The binder covers a patch of enamine/imine deaminase made of one helix, the loop that follows it, a few nearby strand residues and the C-terminal tail. It is a 124-residue nanobody, numbered sequentially along its chain rather than by an antibody scheme.

Target sequence: MTVTHHDSNARMSQITVHNGTVYLAGQVPSDPSADMRGQTEQVLARIDDLLARAGTSKAQLIAAQIWVTSMAEFDQMNAAWDSWVVPGRPPVRAAVEAKLAKPEWKVEIMVTAALPEG

Starting nanobody: ELQLVESGGGLVQAGGSLTVSCAASGRTDGIVRMGWSRQAPGKERELVAGITALGDIRYADSVKGRFTISRDNAKNTLYLQMNSLKPEDTAMYYCAAIDKEDIDRNGERVYAYWGQGTQVTVSG

Structure prediction before any mutation:
Amino acid sequence: MTVTHHDSNARMSQITVHNGTVYLAGQVPSDPSADMRGQTEQVLARIDDLLARAGTSKAQLIAAQIWVTSMAEFDQMNAAWDSWVVPGRPPVRAAVEAKLAKPEWKVEIMVTAALPEG
Amino acid sequence: ELQLVESGGGLVQAGGSLTVSCAASGRTDGIVRMGWSRQAPGKERELVAGITALGDIRYADSVKGRFTISRDNAKNTLYLQMNSLKPEDTAMYYCAAIDKEDIDRNGERVYAYWGQGTQVTVSG
């Protein structure tokens, strides 16, 4: 079975698919002037779009890794997350503090999801 | 509105090959996945092959290695090439599609658009 790559540049792909699993690149906010909740909402909306393009959805999430730049804003991130996640179908999740590639980014989220048969 | 029309069914001898086609027309720009389902008399429908808008393919185990799904985006046409046909492949073959907006109450994408079907009969 081969890995497929979608929305690629020379450095990375936004989507890879292997053996019925969809992997998304880490997503970052497009408008970093928003607060943590707003930046998280932007990231989650981008994830929805990429999952839809890959033929799956957040109901099929397997795992999520969340990086936030400040634990003081953790509850704002969770407010966006809790409103977004499908009730009864949350992925495994780790959320940790880290510096991100740009200082204005407050959050980055990387997910994997199943691609159902058929 | 999105419409799906199958063609290419017929009678074929066991061990033979046949390709069925599905023409998609109308509102096609929201399709995120297309697939083939089949239903033999007295049996439940079975999804046998699917292809996403990005070209990622999944097969059912019962047809893996014998059937090939493909898509011609210029013609909005989905194909199922069926090789090494067996009598148990006899069924009505349906084309189906998932639109971006077709989500059930659990948030799962669902096949909401279906063609009328094309009959494949494998004898011998």
């Amino acid at each position: 079975m081969t890995v497929t790559h979608h929305d690629s540049n020379a450095r990375m792909s936004q989507i890879t698919v292997h053996n019925g699993t969809v992997y998304l690149a880490g997503q970052v906010p497009s408008d970093p002037s928003a607060d943590m909740r707003g930046q998280t909402e932007q990231v989650l909306a981008r994830i929805d779009d990429l999952l839809a393009r890959a033929g799956t959805s957040k109901a099929q999430l397997i795992a999520a890794q969340i990086w936030v730049t400040s634990m003081a804003e953790f509850d704002q991130m969770n407010a966006a997350w809790d409103s977004w996640v499908v009730p009864g179908r949350p992925p495994v999740r780790a959320a940790v503090e880290a510096k991100l590639a740009k200082p204005e980014w407050k959050v980055e989220i990387m997910v994997t999801a199943a691609l159902p048969e058929g | 509105e999105l419409q799906l029309v199958e063609s290419g069914g017929g009678l074929v001898q066991a061990g033979g090959s046949l390709t069925v086609s599905c023409a998609a027309s109308g509102r096609t720009d929201g399709i995120v996945r297309m697939g083939w389902s089949r239903q033999a008399p007295g049996k439940e429908r079975e999804l046998v092959a699917g292809i996403t808008a990005l070209g990622d393919i999944r097969y059912a185990d019962s047809v893996k290695g014998r059937f090939t799904i493909s898509r011609d985006n210029a013609k909005n046409t989905l194909y199922l090439q069926m090789n090494s046909l067996k009598p148990e492949d006899t069924a009505m073959y349906y084309c189906a599609a998932i639109d971006k907006e077709d989500i059930d109450r659990n948030g799962e994408r669902v096949y909401a658009y279906w063609g009328q079907g094309t009959q494949v009969t494998v004898s011998g």

All structures and outcomes here are computed, so each verdict comes from a prediction and none from an assay. Every variant is made from the running best, initially the starting nanobody, and compared with it.

## Variant 1: V32L

Q: Should V32L go into the affinity-maturation round?

A: It is optional, as predicted binding is about the same. In CDR1, valine and leucine both rest against Ala52 on the target's helix, so the extra carbon seems to add little. The running best keeps Val32.

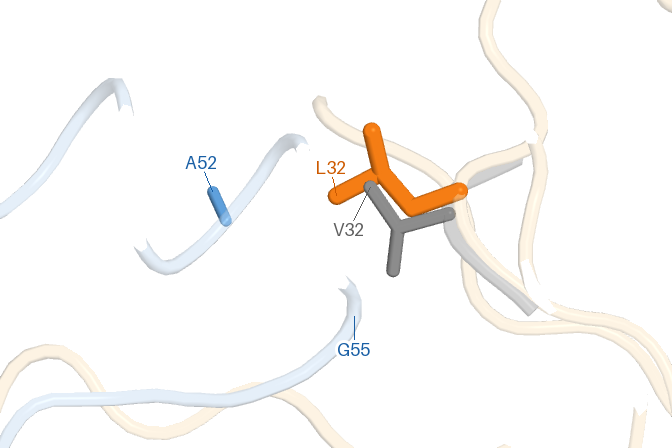
V32L beside target Ala52 and Gly55, with the old side chain in gray, the new one in orange and target residues in blue. Dashes in these pictures mark polar contacts in a single prediction; the text counts only contacts that most of the models share.

## Variant 2: N106Q/E108L

Q: Would N106Q/E108L make a stronger or a weaker candidate?

A: Stronger, by prediction, and it becomes the running best. In CDR3, Glu108 hydrogen-bonds to target Gln60 and forms a salt bridge with Arg89, whereas Leu108 lies against target Ala59 and Arg89. Binder position 106 goes from marginal contact to nothing steady, and the binder's Ile103 gains contact with target Ala52 and Thr56. Nonpolar packing may suit this area, but neither substitution can be credited alone.

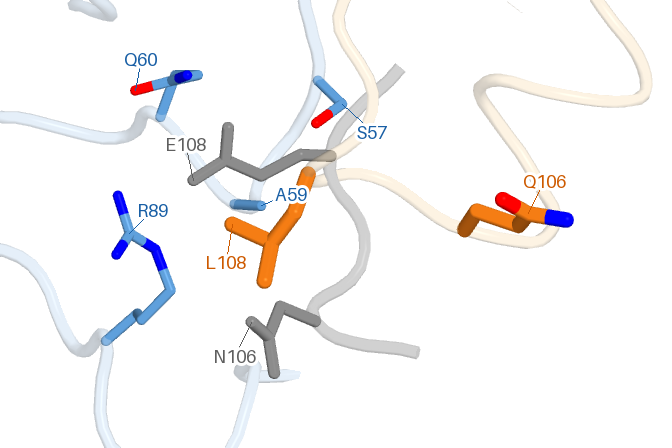
N106Q/E108L with target Ser57, Ala59, Gln60 and Arg89.

## Variant 3: R33H/D56E

Q: Does R33H/D56E loosen the binder's hold?

A: Yes, the predicted hold is greatly reduced. In the running best, Arg33 of CDR1 hydrogen-bonds to the backbone of target Pro116 and Gly118, and Asp56 of CDR2 to target Thr4 and His6. The variant cannot be placed reliably, and this pair alone cannot show which change matters.

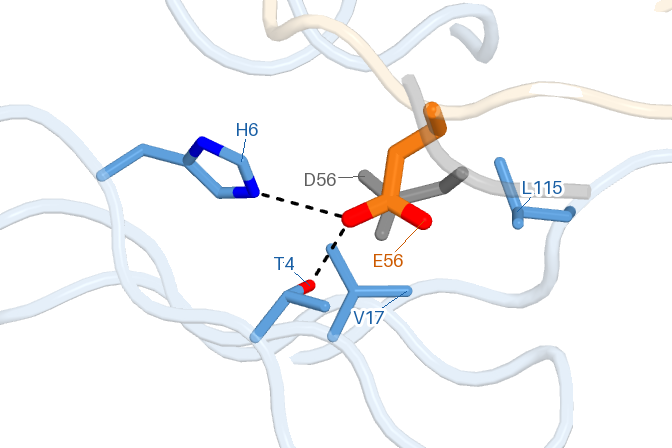
D56E with target Thr4, His6, Val17 and Leu115.

## Variant 4: R33I

Q: Consider R33I. Does it raise, lower or preserve binding?

A: It lowers predicted binding sharply. No dependable pose emerges, but an isoleucine side chain cannot donate arginine's hydrogen bonds to the target's tail, which is a likely cause. The binder keeps Arg33.

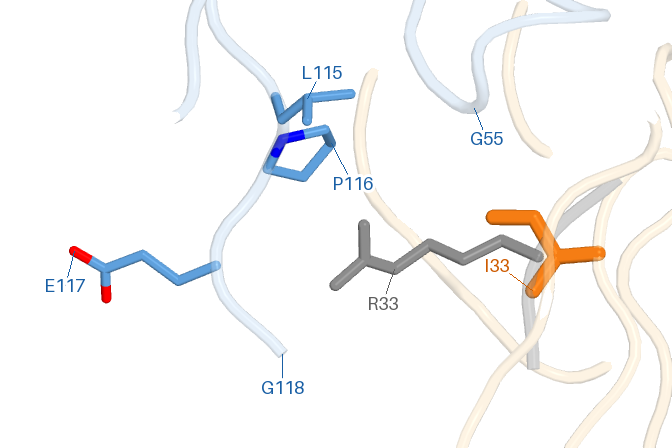
R33I with target Gly55 and Leu115 through Gly118.

## Variant 5: I103T

Q: How does I103T affect the favourability of binding?

A: It goes down in the model. Ile103 in CDR3 covers target Ala52, Gly55, Thr56 and Ser57, where helix turns into loop. The smaller, more polar threonine makes no lasting contact, and the salt bridge from binder Lys100 to target Asp49 also disappears. This spot appears to need nonpolar bulk, and Ile103 stays.

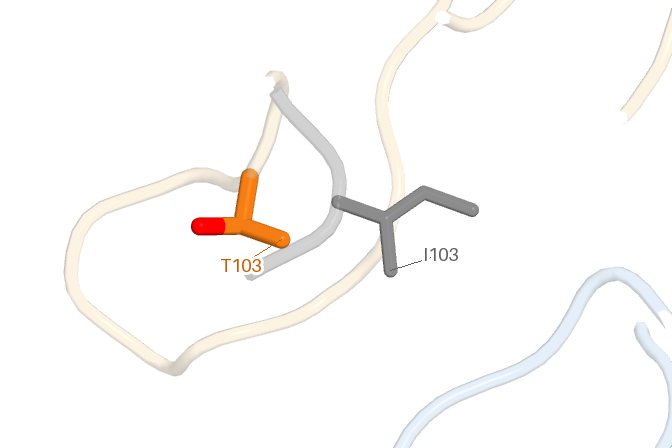
I103T, with the old binder laid onto the new pose.

## Variant 6: L54W/R58S

Q: Would L54W/R58S be a gain or a loss?

A: A large predicted loss. In CDR2, Leu54 sits among target His6, Arg53 and Ala54, while Arg58 meets target Gly20 and Glu117 and hydrogen-bonds to the Leu115 backbone. Tryptophan may be too bulky or serine too short, but there is no trustworthy pose to inspect.

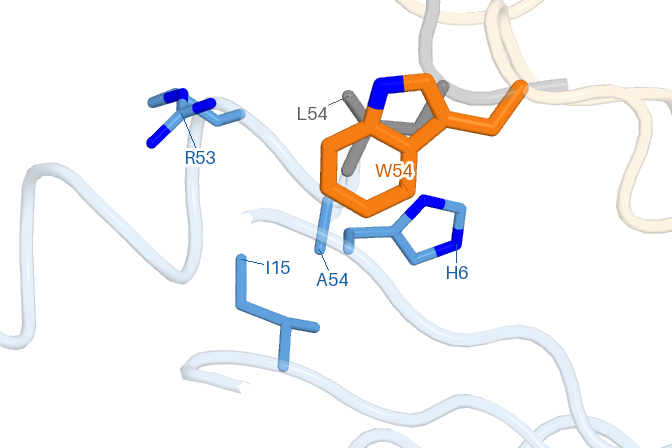
L54W with target His6, Ile15, Arg53 and Ala54.

## Variant 7: D56Q

Q: Does D56Q belong in an affinity-maturation round?

A: No, it is predicted to undermine binding. The binder's Gln56 keeps contact with target Val17 and adds Leu115, but gives up aspartate's hydrogen bonds to target Thr4 and His6. Binder Arg58 also loses its bond to the target backbone. The short aspartate seems a better fit against these strands.

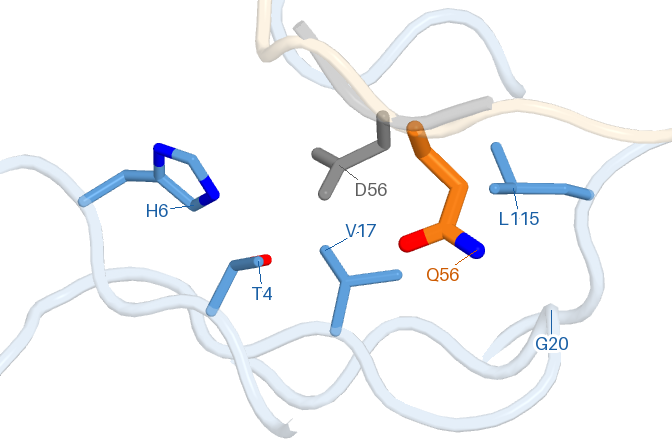
D56Q with target Thr4, His6, Val17, Gly20 and Leu115.

## Variant 8: G50A

Q: Is the G50A variant a stronger or a weaker candidate?

A: Weaker, the model suggests. Gly50 in CDR2 only grazes target Gly118, and alanine finds no steady partner. Contacts shift elsewhere too, with binder Lys100 losing its salt bridge to target Asp49. Even a methyl group may disturb how the binder sits, though the contacts give no clear cause.

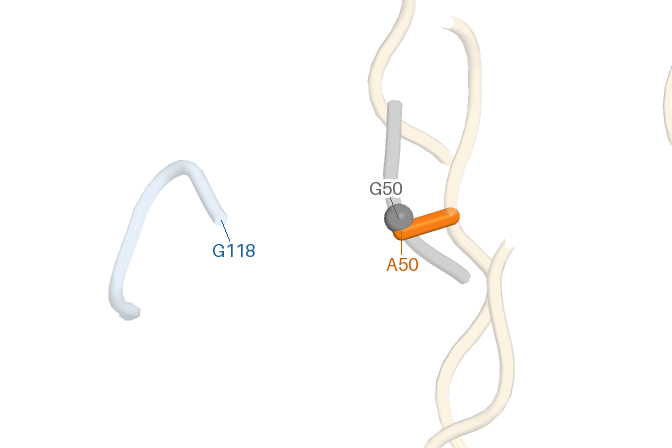
G50A with target Gly118.

## Variant 9: R58T

Q: Does R58T reduce how well the binder holds on?

A: Yes, the computed hold is weaker. Threonine merely brushes the target's tail, losing arginine's packing against target Gly20 and Glu117 and its hydrogen bond to the Leu115 backbone. Reach probably matters here, and the binder retains Arg58.

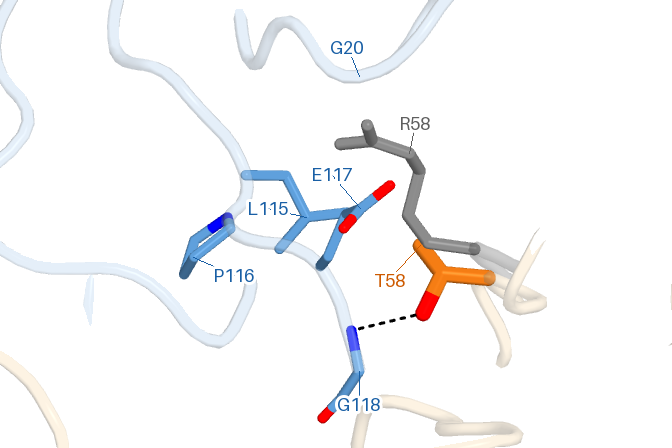
R58T with target Gly20 and Leu115 through Gly118.

## Variant 10: L54I/D104Y

Q: Take L54I/D104Y. Is binding raised, lowered or preserved?

A: Predicted binding is much lower. Binder Ile54 keeps leucine's partners and adds target Ile15, plus hydrogen bonds from its backbone to His6 and Arg53. In CDR3, Tyr104 settles against target Asp48 and Ala52, which aspartate hardly reaches. However, binder Asp56 and Arg58 lose their hydrogen bonds to target His6 and Leu115, respectively. Those losses may outweigh the gains, though neither substitution can be singled out.

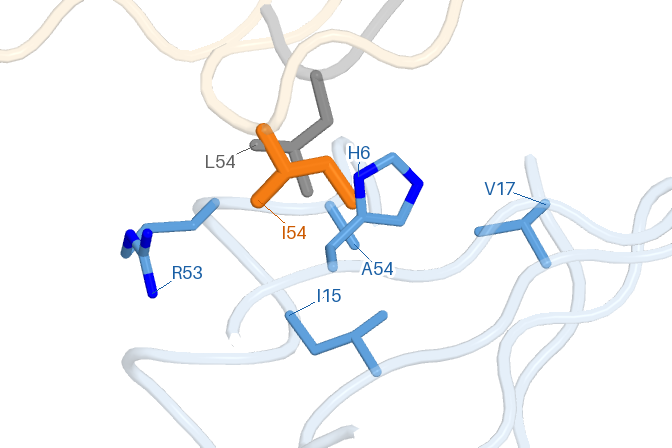
L54I with target His6, Ile15, Val17, Arg53 and Ala54.

## Variant 11: D56E

Q: What does D56E alone do to the favourability of binding?

A: It falls steeply in the prediction. The binder's Glu56 still hydrogen-bonds to target Thr4 and His6 and adds packing against Thr4 and Leu115, so the contacts do not explain the drop. Since glutamine also fares worse than aspartate, the extra length may be the problem.

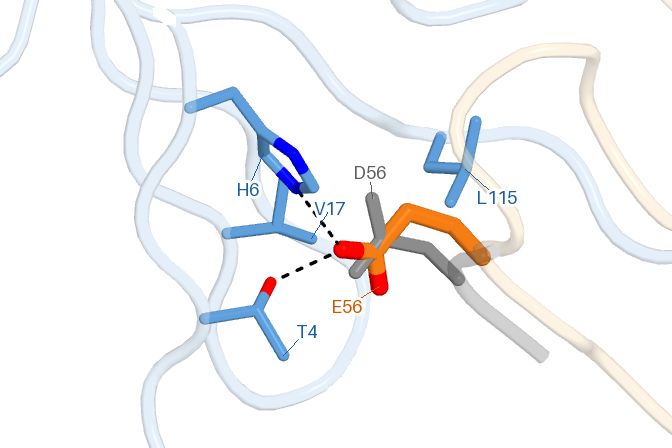
D56E with target Thr4, His6, Val17 and Leu115.

## Variant 12: G50K/Y111V

Q: Is G50K/Y111V a gain or a loss for binding?

A: A heavy loss, as modelled, with no reliable placement of the binder. Lysine may crowd the target's tail where binder Gly50 leaves room, and valine lacks the hydroxyl that lets Tyr111 of CDR3 bond to the target's Gly118 backbone. Either or both could be responsible.

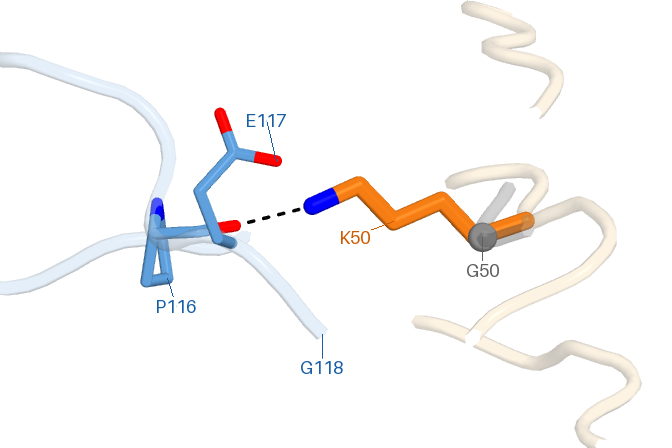
G50K with target Pro116, Glu117 and Gly118.

## Variant 13: R33V

Q: Should R33V be taken into affinity maturation?

A: No, it is expected to undermine binding severely, and the model settles on no clear pose. Like isoleucine, valine is short, branched and nonpolar. Both results suggest that the binder needs arginine's length and polar tip to engage target Pro116 and Gly118.

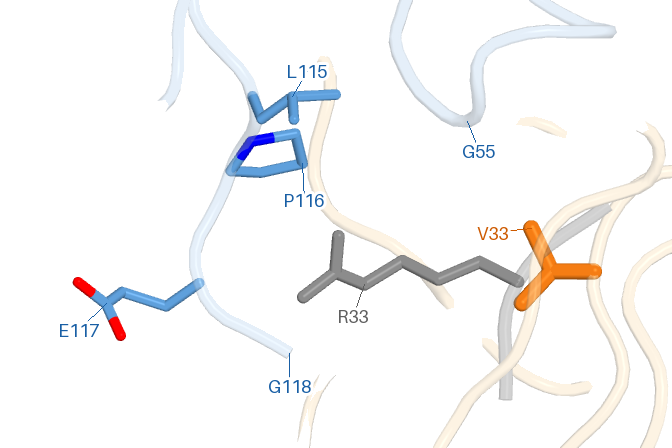
R33V with target Gly55 and Leu115 through Gly118.

## Variant 14: L54F/D56W

Q: Would L54F/D56W give a stronger or a weaker binder?

A: A far weaker one, by prediction. Two aromatic rings replace the leucine beside the target's helix and the aspartate bonded to target Thr4 and His6. Crowding and lost hydrogen bonds are plausible causes, but the pose is too uncertain to tell.

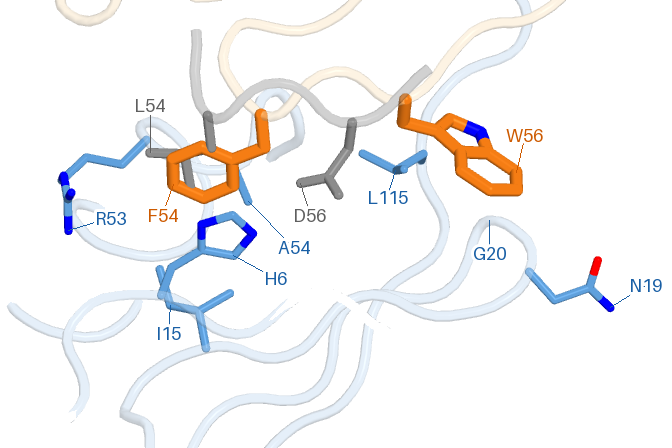
L54F/D56W with target residues including His6, Ile15, Arg53 and Leu115.

## Variant 15: G107P

Q: Does G107P weaken the binder's grip?

A: No, the predicted grip becomes firmer, and the substitution joins the running best. Pro107 in CDR3 keeps glycine's backbone hydrogen bond to target Ser57 and adds contact with target Lys58. Proline also restricts the backbone, which may steady the loop in its bound shape.

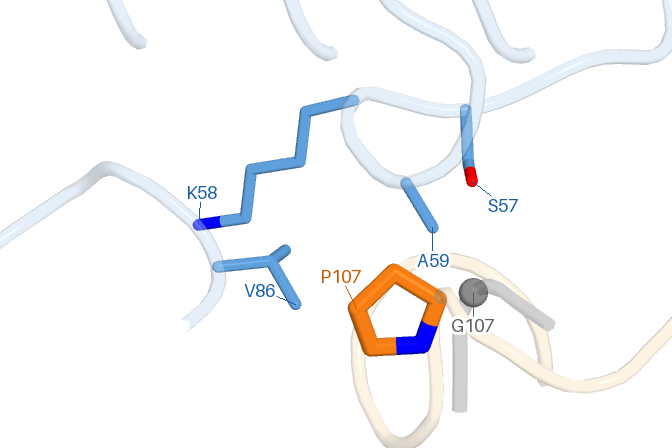
G107P with target Ser57, Lys58, Ala59 and Val86.

## Variant 16: Y111R

Q: Consider Y111R. Does binding rise, fall or stay level?

A: It falls a long way in the model. The binder's Tyr111 hydrogen-bonds to the backbone of target Gly118, while arginine makes no stable contact, and binder Pro107 comes away from target Lys58. Tyrosine's rigid ring probably positions its hydroxyl in a way a flexible chain cannot imitate. Tyr111 stays.

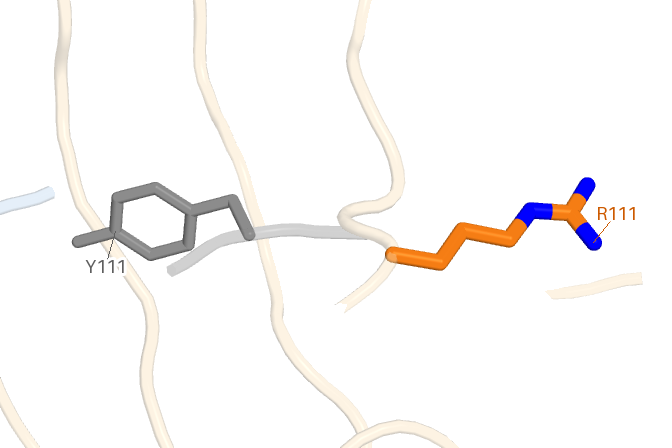
Y111R, with the old binder superimposed on the new pose.

## Variant 17: D104I

Q: How does the favourability of binding respond to D104I?

A: It goes up in the prediction, making this the running best. The binder's Asp104 has no steady partner, whereas isoleucine nestles against Asp48 and Ala52 on the target's helix. It likely helps by adding nonpolar contact and removing a negative charge near an acidic target residue.

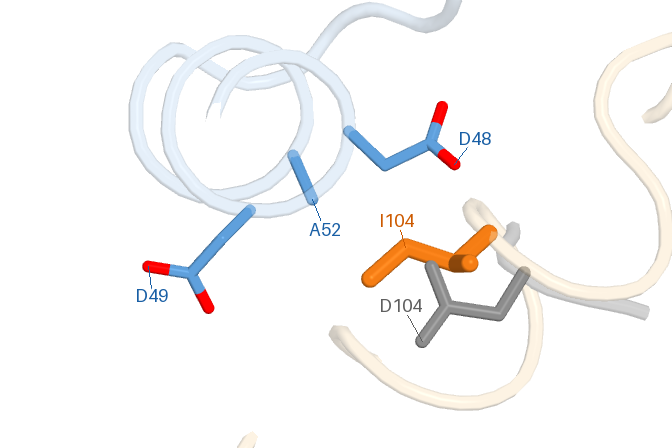
D104I with target Asp48, Asp49 and Ala52.

## Variant 18: L108M

Q: Would L108M be a gain or a loss?

A: Neither, as predicted binding is about level. The binder's Leu108 now touches target Ala59, and methionine also reaches Val86 and Arg89. The wider contact brings no clear benefit, perhaps because a flexible side chain costs more to hold still. Leu108 is retained.

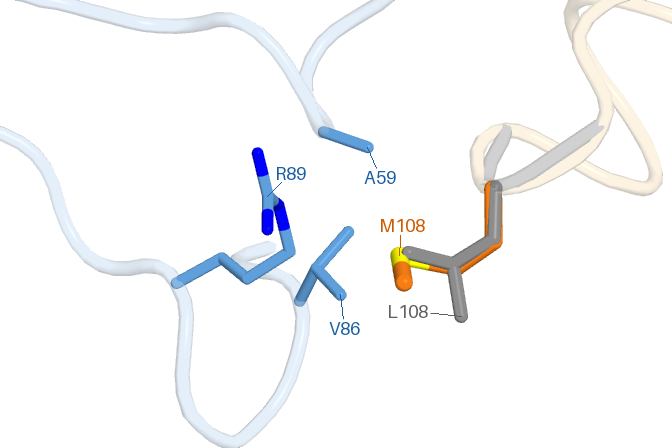
L108M with target Ala59, Val86 and Arg89.

## What this target wants

The overall best design carries D104I/N106Q/G107P/E108L. It ranks far above the start in predicted binding, and its interface is modelled with confidence.

Final nanobody: ELQLVESGGGLVQAGGSLTVSCAASGRTDGIVRMGWSRQAPGKERELVAGITALGDIRYADSVKGRFTISRDNAKNTLYLQMNSLKPEDTAMYYCAAIDKEDIIRQPLRVYAYWGQGTQVTVSG

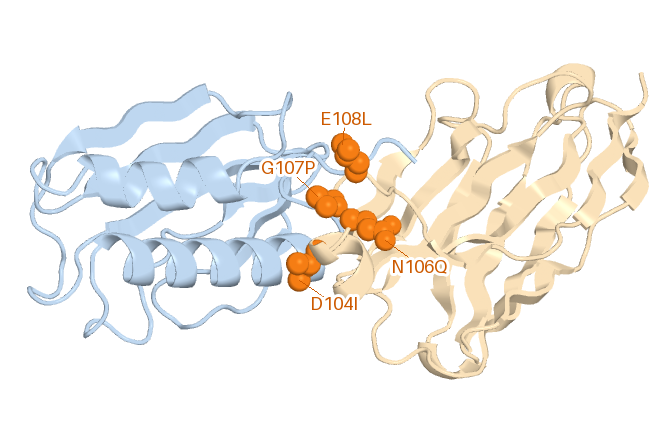
The whole final complex, with the target in pale blue, the binder in pale orange and side chains that differ from the start as orange spheres.

At the target's tail, the predictions favor long side chains with polar tips: binder Arg33 against target Pro116, Arg58 in a salt bridge with target Glu117, and Tyr111 bonded to the backbone of target Gly118. Glycine is preferred at nearby binder position 50. On the strands, they favor the binder's short Asp56 bonding to target Thr4 and His6, with binder Leu54 spanning strand and helix, although that leucine is only ever changed alongside another residue.

Along the target's helix and following loop, they favor a largely nonpolar CDR3 face of Ile103, Ile104, Pro107 and either leucine or methionine at 108, with binder Lys100 pairing with target Asp49.

The changes to avoid in the binder are short nonpolar residues at 33, a side chain at 50, longer residues at 56, threonine at 58 or 103, and arginine at 111. Extra contacts alone are a poor guide, since even glutamate at 56, which keeps aspartate's charge and hydrogen bonds and touches more of the target, is predicted to bind far less well.